# Comparing antibody variants against a Clostridium DUF4250 protein

The target is a DUF4250 domain-containing protein from Clostridium.

Target sequence: MIIDKDQIRNMNPYILLSLVNTKLRDEFENLKDFCKTYDLKEDEIITKMKTIDYKYDSEINQFTSI

Starting antibody Fv, with heavy and light chains each numbered sequentially: VH: EVQLVQSGAEVKKPGESLKISCKGSGYNFASYPYGWVRQMPGKGLEWMGIIDPAESITRYSPSFQGQVTISADKSITTAYLQWSSLKASDTAMYYCARGDRRTRTGAFDLWGQGTLVTVSS VL: DIVMTQTPLSSPVTLGQPASISCRSSQSLLELFPLKPLSWLQQRPGQPPRLLIYEISNRFSGVPDRFSGSGAGTDFTLKISRVEAEDVGVYYCMQKLGSRSTFGGGTKVEIK

This is the structural model for those sequences.
């Protein structure tokens, strides 16, 4: 399945959080590598996660709640 | 030892200000968020708000927005709850609690001993 | 805000018998990995709360295996398989989606 800008904008942010965290856990070393692979802007994902009070924690390679 | 230690009990009069503290020790304080919880005598728990010291982000329950101020000082590993003008209805036990990074939703895994605040004429 | 409704308000139980506490949320708590934002707290008389169960069903460190959590969607349950004297207290469910939390009203477990 392709993850793109339209999906990020329209997806329920908790569903997007689950999708991104699963990919980060299983397939990618960091958020940058994930975004490069799917041709996504890091800022856009980070901004959307902030709307539900989640932040990227590079120590565990996951978005975690505030 | 990993712990949250709160400041001691307070007896105050209506209209006075108050700042109570919650000191974390034994771990990296700034890596965690801290919530404040009110428990009025004989009643249940009420979430008041939370602070992420690393991001300097504070969030309040709608019921407490504008009624209290939550802050933290990373240099002394301490979170604070403060009132500018206490009311008798502020009489309660106040707990601080740490959000756990190991749970993805930040369950409160560490609790302070509580600070009893009594506000009466 | 998400309203958490607990039943019963009081649960008197004979020592060694099971207890079951129900918690219902006003909207689905989204059970997709990693989101299981439902926890259970225990508050013994005169003590601060402590975490019992996180992510619906995971026992926190040091919590006896007689405590178990389950549930999905809007309906969640805490069970104590054999109530002991030290289990007397008030139990709260709690949701935490992002930075915001709400507690259930509490259920008092007491020995009859």
């Amino acid at each position: 399945m392709i993850i793109d800008k339209d999906q990020i904008r329209n997806m329920n942010p908790y569903i997007l959080l689950s999708l991104v965290n699963t990919k980060l856990r299983d397939e990618f070393e960091n958020l940058k590598d994930f975004c490069k692979t799917y041709d996504l802007k890091e800022d856009e994902i980070i901004t959307k996660m902030k709307t539900i009070d989640y932040k990227y924690d590079s120590e565990i390679n996951q978005f975690t709640s505030i | 030892e990993v712990q949250l230690v709160q400041s001691g009990a307070e007896v105050k009069k209506p209209g006075e200000s108050l700042k109570i503290s919650c000191k974390g020790s034994g771990y990296n304080f700034a890596s965690y968020p801290y919530g404040w919880v009110r428990q009025m005598p004989g009643k249940g728990l009420e979430w008041m708000g939370i602070i992420d010291p690393a991001e300097s982000i504070t969030r309040y329950s709608p019921s407490f927005q504008g009624q209290v101020t939550i802050s933290a000082d990373k240099s002394i590993t301490t979170a604070y709850l403060q009132w500018s003008s206490l009311k008798a209805s502020d009489t309660a036990m106040y707990y601080c609690a740490r959000g756990d990074r190991r749970t993805r939703t930040g369950a409160f895994d560490l609790w302070g001993q509580g600070t009893l605040v009594t506000v009466s004429s | 805000d998400i309203v958490m409704t607990q039943t019963p308000l009081s649960s008197p139980v004979t020592l060694g018998q099971p207890a079951s506490i129900s918690c219902r949320s006003s909207q689905s708590l989204l059970e997709l990995f990693p989101l299981k934002p439902l926890s259970w707290l225990q508050q013994r008389p005169g003590q601060p709360p402590r975490l019992l169960i996180y992510e619906i069903s995971n026992r926190f460190s040091g919590v006896p295996d007689r405590f178990s959590g389950s549930g999905a969607g809007t309906d969640f349950t805490l069970k104590i398989s054999r109530v002991e004297a030290e289990d007397v207290g008030v139990y709260y469910c709690m949701q935490k989606l992002g930075s915001r939390s709400t507690f259930g009203g509490g259920t008092k477990v007491e020995i009859k």

All structures and binding outcomes here are computational estimates, and none has been measured.

## Mutant 1: heavy Arg102Tyr and light Phe33Asn/Leu97Ile

The starting antibody has no reliable placement on the target, so its contacts are unknown. What follows from these replacements in CDR-H3, CDR-L1 and CDR-L3?

Prediction: The mutant comes out ahead and becomes the current lead. Heavy Tyr102 rests against target Ile60, while light Asn33 and Ile97 meet target Tyr14. An aromatic ring plausibly suits the nonpolar isoleucine better than arginine does, but no single replacement can take the credit.

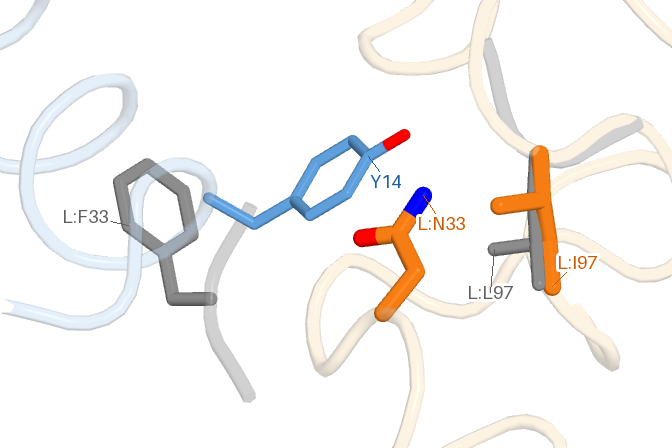
Light Phe33Asn/Leu97Ile near target Tyr14, with the old binder overlaid on the new pose, old side chains in gray, new ones in orange and target residues in blue. Here and below, any dashes link polar atoms that lie close in one sampled model; the description keeps to bonds found in a majority of the models.

## Mutant 2: heavy Thr58Ile/Gly99Pro

Neither heavy Thr58 in CDR-H2 nor heavy Gly99 in CDR-H3 touches the target consistently. Does replacing them matter?

Prediction: Computed affinity increases, and both replacements join the current lead. Neither new residue makes a steady contact, but the heavy Ser31 backbone gains a hydrogen bond to target Lys55, and heavy Glu55 a salt bridge to target Lys50. The effect is presumably indirect, perhaps through loop shape.

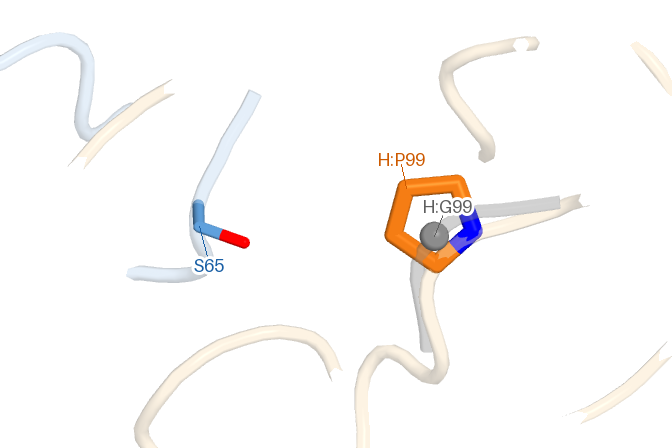
Heavy Gly99Pro, shown with target Ser65.

## Mutant 3: heavy Pro33Lys/Arg101Asn and light Ser99Ile

Heavy Pro33 in CDR-H1 lies against target Ile66. Heavy Arg101 forms salt bridges with target Asp57 and Glu59 and touches Ile60 and Thr64, while light Ser99 hydrogen-bonds to target Asp53. How does replacing them fare?

Prediction: The mutant falls far behind the current lead and cannot be placed reliably. Asparagine lacks the charge for the salt bridges, isoleucine lacks serine's hydroxyl, and lysine brings charge to a nonpolar contact. Any of these could contribute.

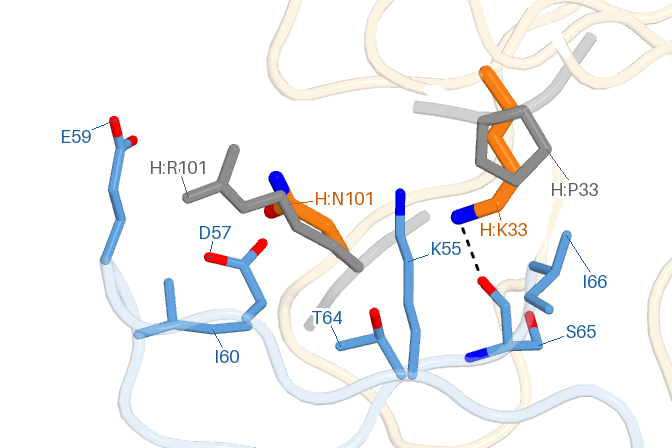
Heavy Pro33Lys/Arg101Asn with target residues including Asp57, Glu59 and Ile66.

## Mutant 4: heavy Asp52Trp/Pro99Ser

Heavy Asp52 in CDR-H2 pairs with the charge of target Lys55 and touches Ile66, while heavy Pro99 has no steady partner. What do tryptophan and serine do here?

Prediction: Modelled affinity decreases sharply, and the current lead stays. No dependable pose emerges. Tryptophan cannot form the salt bridge and may crowd the site, while serine may loosen CDR-H3.

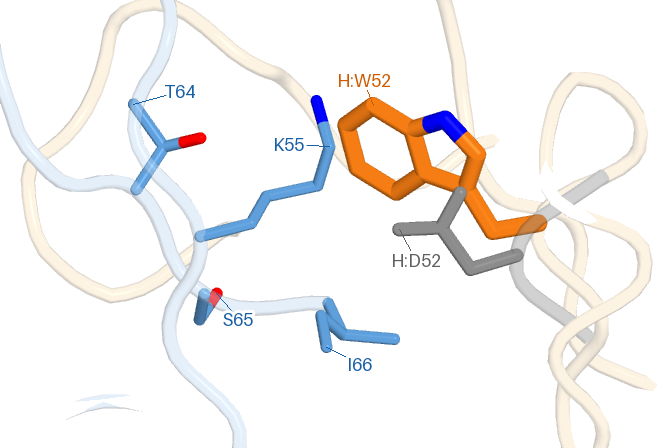
Heavy Asp52Trp with target Lys55, Thr64, Ser65 and Ile66.

## Mutant 5: heavy Ala54Glu/Glu55Asp/Pro99Ala

Heavy Glu55 forms a salt bridge with target Lys50 and lies against Lys55, whereas heavy Ala54 and Pro99 make no lasting contact. What happens when the CDR-H2 acids are rearranged and the proline becomes alanine?

Prediction: This combination comes out far behind, with no trustworthy placement. Aspartate may be too short to reach target Lys50, and the added charge or lost proline could also disturb the loops.

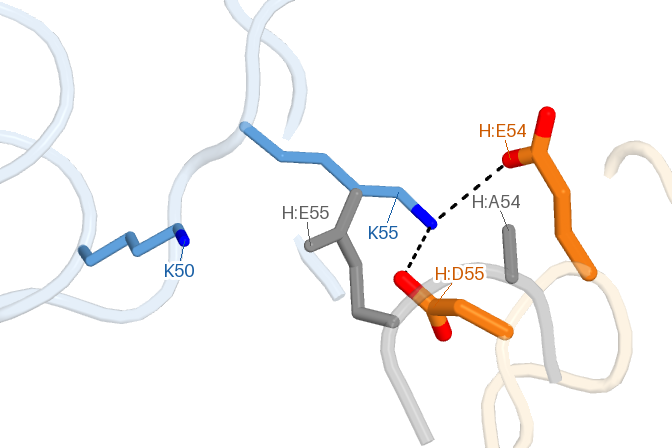
Heavy Ala54Glu/Glu55Asp with target Lys50 and Lys55.

## Mutant 6: heavy Arg59Lys/Thr105Trp

Heavy Arg59 in CDR-H2 forms a salt bridge with target Asp53, and the heavy Thr105 backbone in CDR-H3 hydrogen-bonds to target Ser65. How do lysine and tryptophan compare?

Prediction: Expected affinity decreases greatly. Lysine keeps the bridge, and the tryptophan backbone bonds to target Tyr54 instead. Light Gly98 and Ser99 gain backbone hydrogen bonds, but heavy Ser31 and Glu55 lose their hold on the target's Lys50 and Lys55 patch. The bulky ring may shift how the antibody sits, though its effect is not isolated.

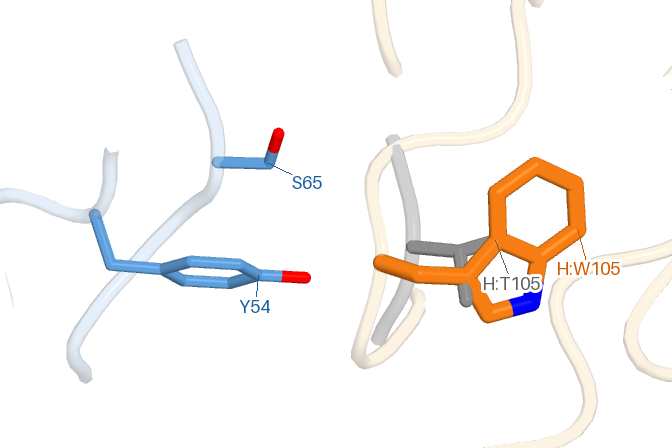
Heavy Thr105Trp with target Tyr54 and Ser65.

## Mutant 7: heavy Asn28Arg/Arg59Asp

Heavy Asn28 in CDR-H1 hydrogen-bonds to target Glu59, and heavy Arg59 pairs with target Asp53. What comes of changing the charge at both positions?

Prediction: The mutant trails the current lead by a wide margin. Heavy Arg28 only grazes target Glu59, and heavy Asp59 has no steady partner. Contacts elsewhere with target Tyr14, Ser65 and Ile66 also lapse. Repulsion between the new acid and target Asp53 is a likely contributor.

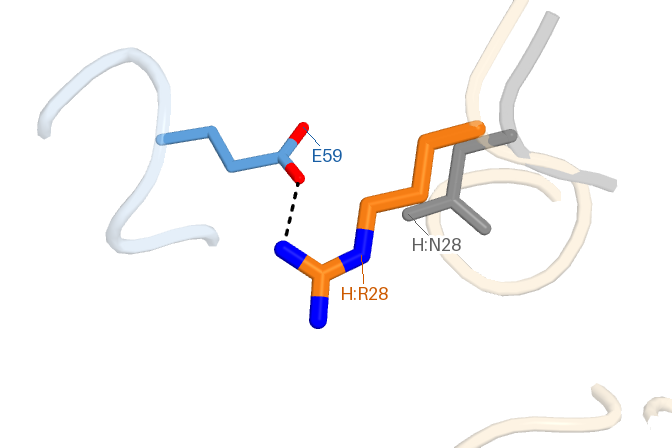
Heavy Asn28Arg with target Glu59.

## Mutant 8: heavy Ile50Phe and light Gly98Phe

Heavy Ile50 in CDR-H2 just brushes target Ile66. Light Gly98 in CDR-L3 sits loosely among target residues including Tyr14, Ile52 and Asp53. What does a phenyl ring do at each site?

Prediction: There is a large decrease in computed affinity. Heavy Phe50 meets target Ile66 and light Phe98 meets target Ile52. However, light Ser99 trades its hydrogen bond to target Asp53 for one to the Ile66 backbone, heavy Thr105 loses its bond to target Ser65, and light Ile97 leaves target Tyr14. The rings may displace their neighbors.

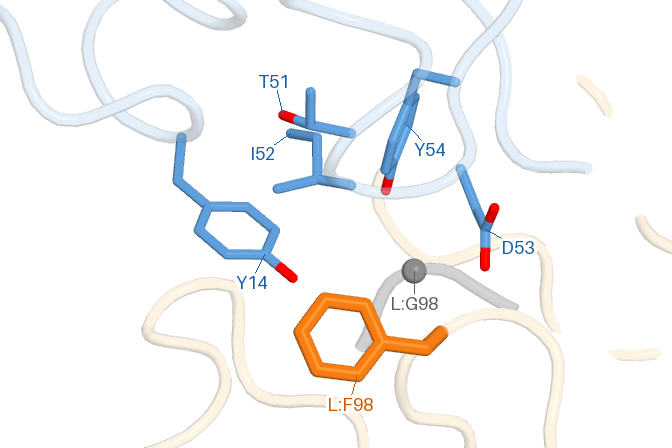
Light Gly98Phe with target Tyr14 and Thr51 through Tyr54.

## Mutant 9: heavy Ser31Asp/Pro99Thr and light Ser99Glu

The heavy Ser31 backbone in CDR-H1 bonds to target Lys55, and heavy Pro99 has no consistent contact. Light Ser99 bonds to target Asp53 and touches Ile66. How do the added acids and threonine fare?

Prediction: They leave the mutant far behind, without a reliable pose. Glutamate may be repelled by target Asp53, although the heavy replacements could share the blame.

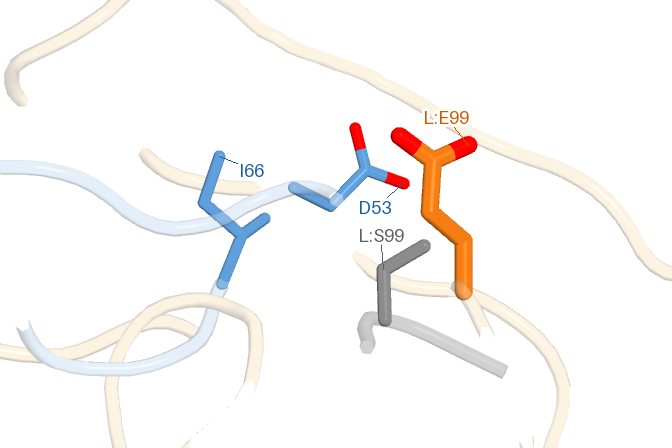
Light Ser99Glu overlaid on the earlier design's pose, with target Asp53 and Ile66.

## Mutant 10: heavy Glu55Arg/Arg59His and light Leu35Arg

Heavy Glu55 and Arg59 pair with target Lys50 and Asp53, respectively. Light Leu35 in CDR-L1 lies against Tyr14 and Leu17 on a target helix. What happens when their charges change?

Prediction: Modelled affinity decreases steeply, and the placement becomes uncertain. Plausibly, heavy Arg55 repels the target lysines, the mostly neutral histidine pairs poorly with aspartate, and light Arg35 is ill suited to a nonpolar patch.

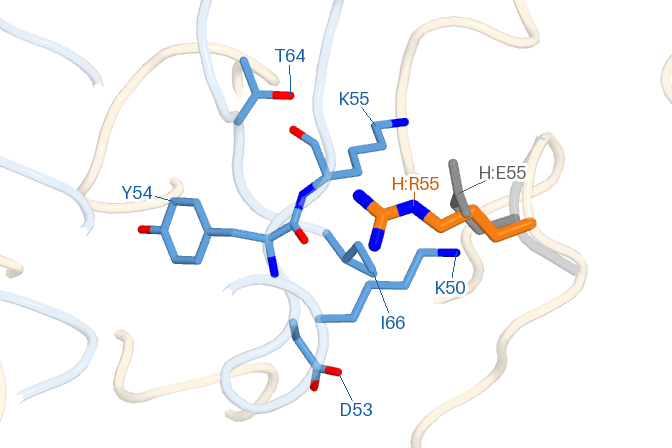
Heavy Glu55Arg overlaid on the earlier design's pose, with target residues including Lys50, Asp53 and Lys55.

## Mutant 11: heavy Ser31Gly and light Leu32Thr

Heavy Ser31 hydrogen-bonds to target Lys55, and light Leu32 in CDR-L1 to target Asn12, both through the backbone. Do their side chains matter?

Prediction: The mutant is about level with the current lead, which stays. Heavy Gly31 only skims target Lys55 and Asp57, light Thr32 grazes target Tyr14, and heavy Arg101 loses touch with target Thr64. The former hydrogen bonds appear to be dispensable.

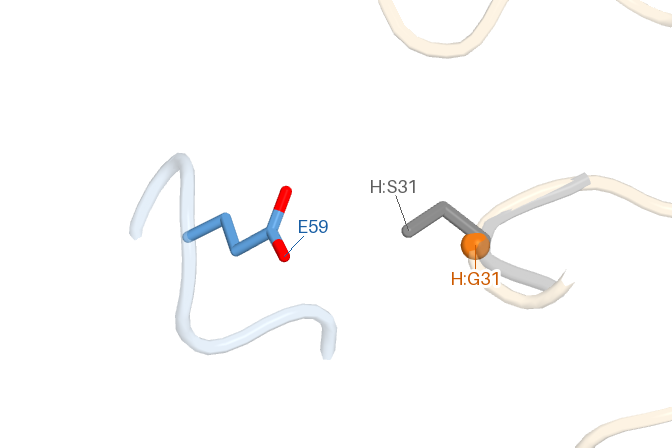
Heavy Ser31Gly with target Glu59.

## Mutant 12: heavy Tyr32Asp and light Gly98Ala

Heavy Tyr32 in CDR-H1 scarcely reaches target Lys55, and light Gly98 has only glancing contacts around target Tyr14 and Ile52. What do an acid and an added methyl group bring?

Prediction: Computed affinity increases, making this the current lead. Light Ala98 fits against target Ile52 and forms a backbone hydrogen bond to target Tyr14, while heavy Asp32 stays at the fringe of target Lys55. Heavy Pro99 now meets target Ile66, although heavy Asn28, heavy Ile57 and light Ile97 lose contacts. The methyl may fill a small gap and the acid may attract the lysine, but their effects are not separated.

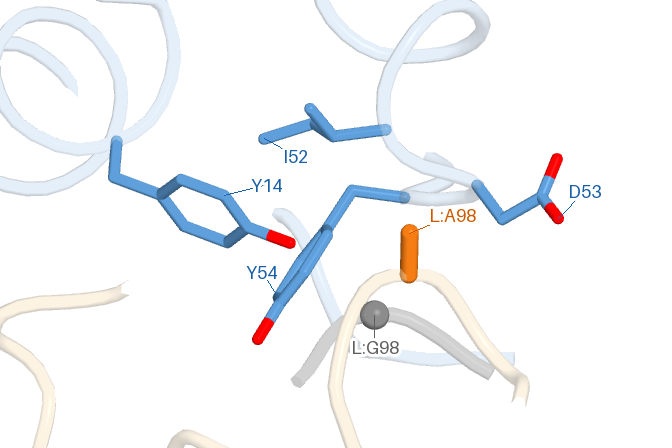
Light Gly98Ala with target Tyr14, Ile52, Asp53 and Tyr54.

## Mutant 13: heavy Glu55Asp and light Ala98Gly

Heavy Glu55 bridges to target Lys50, while light Ala98 contacts target Tyr14 and Ile52. What if each side chain loses a carbon?

Prediction: The mutant comes out behind. Heavy Asp55 loses the salt bridge and merely brushes target Lys55. Light Gly98 makes backbone hydrogen bonds to target Tyr14 and Ser65 but no longer rests on Ile52. Side-chain reach probably matters at one or both sites.

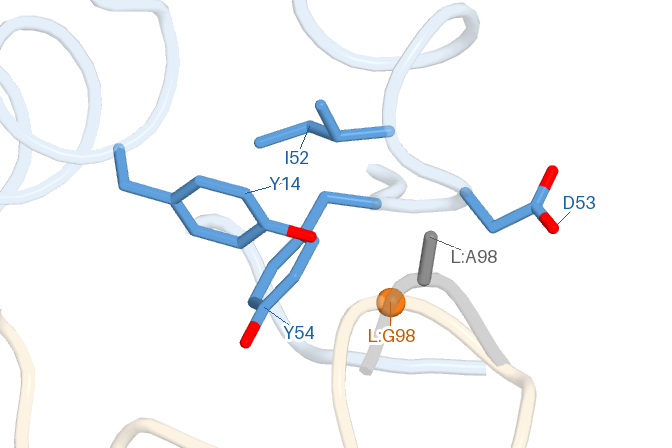
Light Ala98Gly with target Tyr14, Ile52, Asp53 and Tyr54.

## Mutant 14: heavy Arg104Gln and light Asn33Ser

The heavy Arg104 backbone in CDR-H3 hydrogen-bonds to target Tyr54, and light Asn33 lies against target Tyr14. How do smaller polar residues compare?

Prediction: Expected affinity is essentially unchanged, and neither replacement is kept. Both contacts persist, suggesting that the backbone bond does not need arginine's charge and that either small polar residue suits the tyrosine.

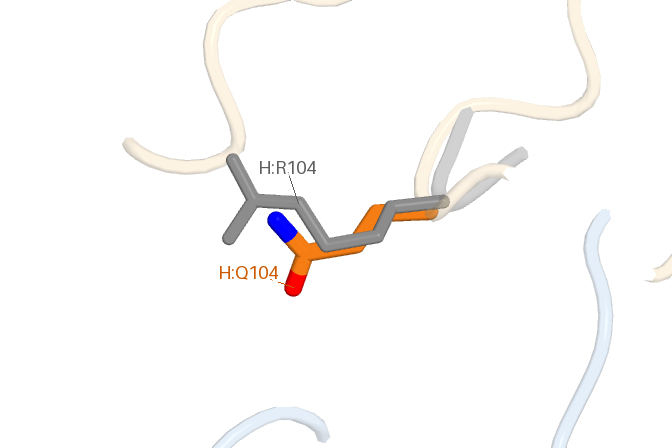
Heavy Arg104Gln, with no target residue close enough to be drawn.

## Mutant 15: heavy Arg101Leu and light Lys96Met

Heavy Arg101 pairs with target Asp57 and Glu59. Light Lys96 in CDR-L3 hydrogen-bonds to target Ser65 and the Ile66 backbone. What happens when both become nonpolar?

Prediction: The mutant lands far behind, and its pose is unresolved. Neither new side chain can form salt bridges or donate hydrogen bonds, which probably explains the loss.

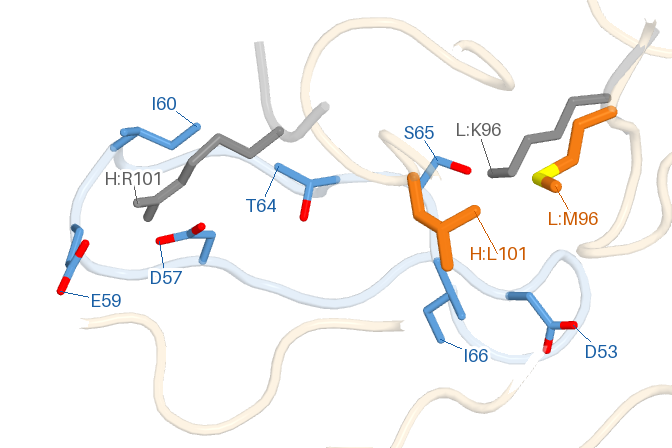
Heavy Arg101Leu and light Lys96Met overlaid on the earlier design's pose, with target residues including Asp57, Glu59, Ser65 and Ile66.

## Mutant 16: light Asn33Ser/Ala98Asp

Light Asn33 and Ala98 both contact target Tyr14, and the alanine also touches target Ile52. What changes with serine and aspartate?

Prediction: Modelled affinity holds roughly steady, so the current lead remains. Light Ser33 still meets target Tyr14, and light Asp98 hydrogen-bonds to it while touching target Ile52. Light Leu35 gains contact with target Tyr54. Light position 98 seems to have room for a short side chain, even a charged one.

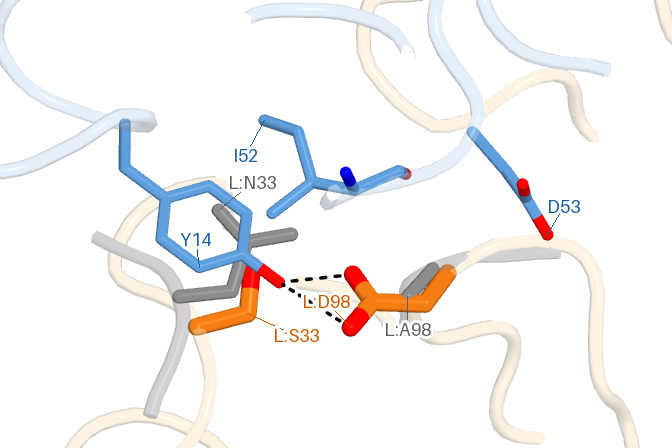
Light Asn33Ser/Ala98Asp with target Tyr14, Ile52 and Asp53.

## Mutant 17: heavy Arg59Lys/Arg101Lys/Tyr102Trp

Heavy Arg59 pairs with target Asp53, heavy Arg101 spans target Asp57 and Glu59, and heavy Tyr102 rests on target Ile60. How do chemically similar residues fare?

Prediction: Computed affinity decreases. Heavy Lys59 and Trp102 keep the old contacts. Heavy Lys101 pairs with target Asp57 and touches Ile60 and Thr64, but misses Glu59. Arginine's broad charged group may span the acids better, though the other replacements could contribute.

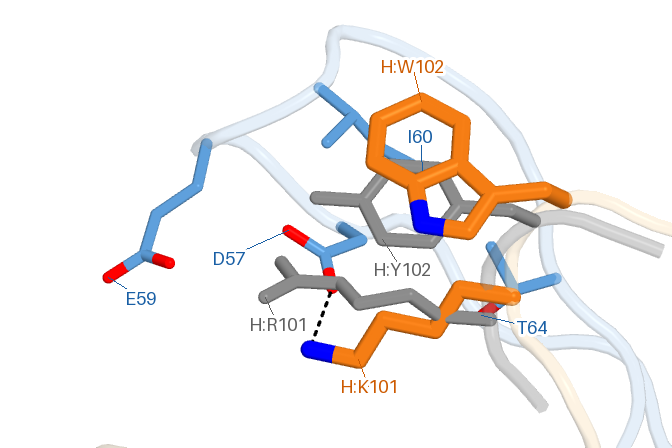
Heavy Arg101Lys/Tyr102Trp with target Asp57, Glu59, Ile60 and Thr64.

## Mutant 18: heavy Ile57Val/Arg101Ser and light Ser99Lys

Heavy Ile57 in CDR-H2 grazes target Asp53 and Ile66, which light Ser99 contacts more closely. Heavy Arg101 engages target Asp57, Glu59 and Ile60. What if the heavy residues shrink and the light one grows?

Prediction: This mutant comes out far behind, with no credible placement. Serine cannot supply arginine's salt bridges, and lysine may be too long for light position 99 despite the nearby acid.

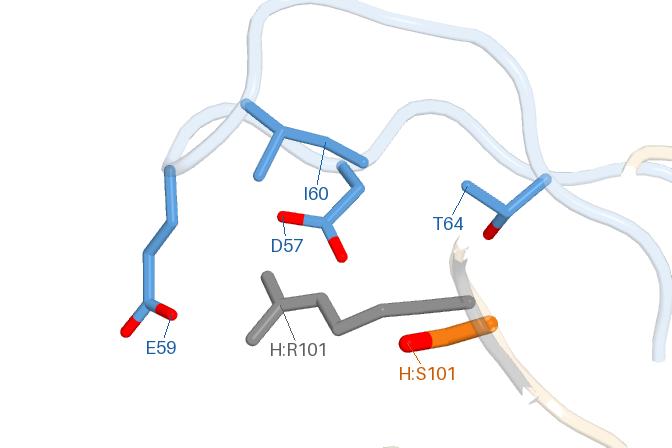
Heavy Arg101Ser overlaid on the earlier design's pose, with target Asp57, Glu59, Ile60 and Thr64.

## Heavy Tyr32Asp/Thr58Ile/Gly99Pro/Arg102Tyr and light Phe33Asn/Leu97Ile/Gly98Ala

The best design overall is mutant 12, which also carries the replacements of mutants 1 and 2. It comes out far ahead of the start in the prediction, and its interface is modelled with moderate confidence.

Final sequence: VH: EVQLVQSGAEVKKPGESLKISCKGSGYNFASDPYGWVRQMPGKGLEWMGIIDPAESIIRYSPSFQGQVTISADKSITTAYLQWSSLKASDTAMYYCARPDRYTRTGAFDLWGQGTLVTVSS VL: DIVMTQTPLSSPVTLGQPASISCRSSQSLLELNPLKPLSWLQQRPGQPPRLLIYEISNRFSGVPDRFSGSGAGTDFTLKISRVEAEDVGVYYCMQKIASRSTFGGGTKVEIK

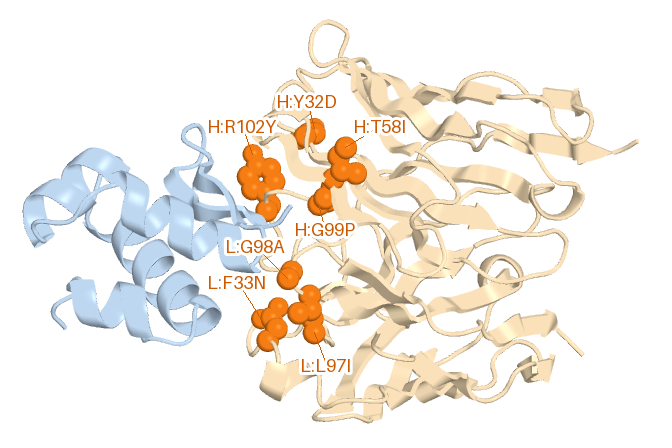
The whole final complex, with the target in pale blue, the binder in pale orange and side chains that differ from the start as orange spheres.

## What this target wants from a binder

The predictions favor matched charges along the target's Lys50 to Glu59 stretch. Heavy Glu55 and Asp52 face target Lys50 and Lys55, heavy Arg59 faces target Asp53, and heavy Arg101 spans target Asp57 and Glu59.

They also favor close packing around those charges: aromatic heavy Tyr102 on target Ile60, nonpolar heavy Pro33, Ile50 and Pro99 around target Ile66, and light Pro34, Leu35 and a small polar residue at 33 against target Tyr14. In CDR-L3, light Lys96 and Ser99 supply hydrogen bonds, and a short side chain at light 98 reaches target Ile52. Heavy 31, 104 and 105 bond through the backbone, and the first two tolerate the replacements tried in the mutants that come out level.

The predictions disfavor removing or reversing the paired charges, shortening heavy Glu55, replacing heavy Arg101 or Pro99, enlarging light Ser99, making light Lys96 nonpolar, and adding bulky rings at heavy 50, 52 or 105 or light 98. Because every mutant combines replacements, each of these preferences is an inference.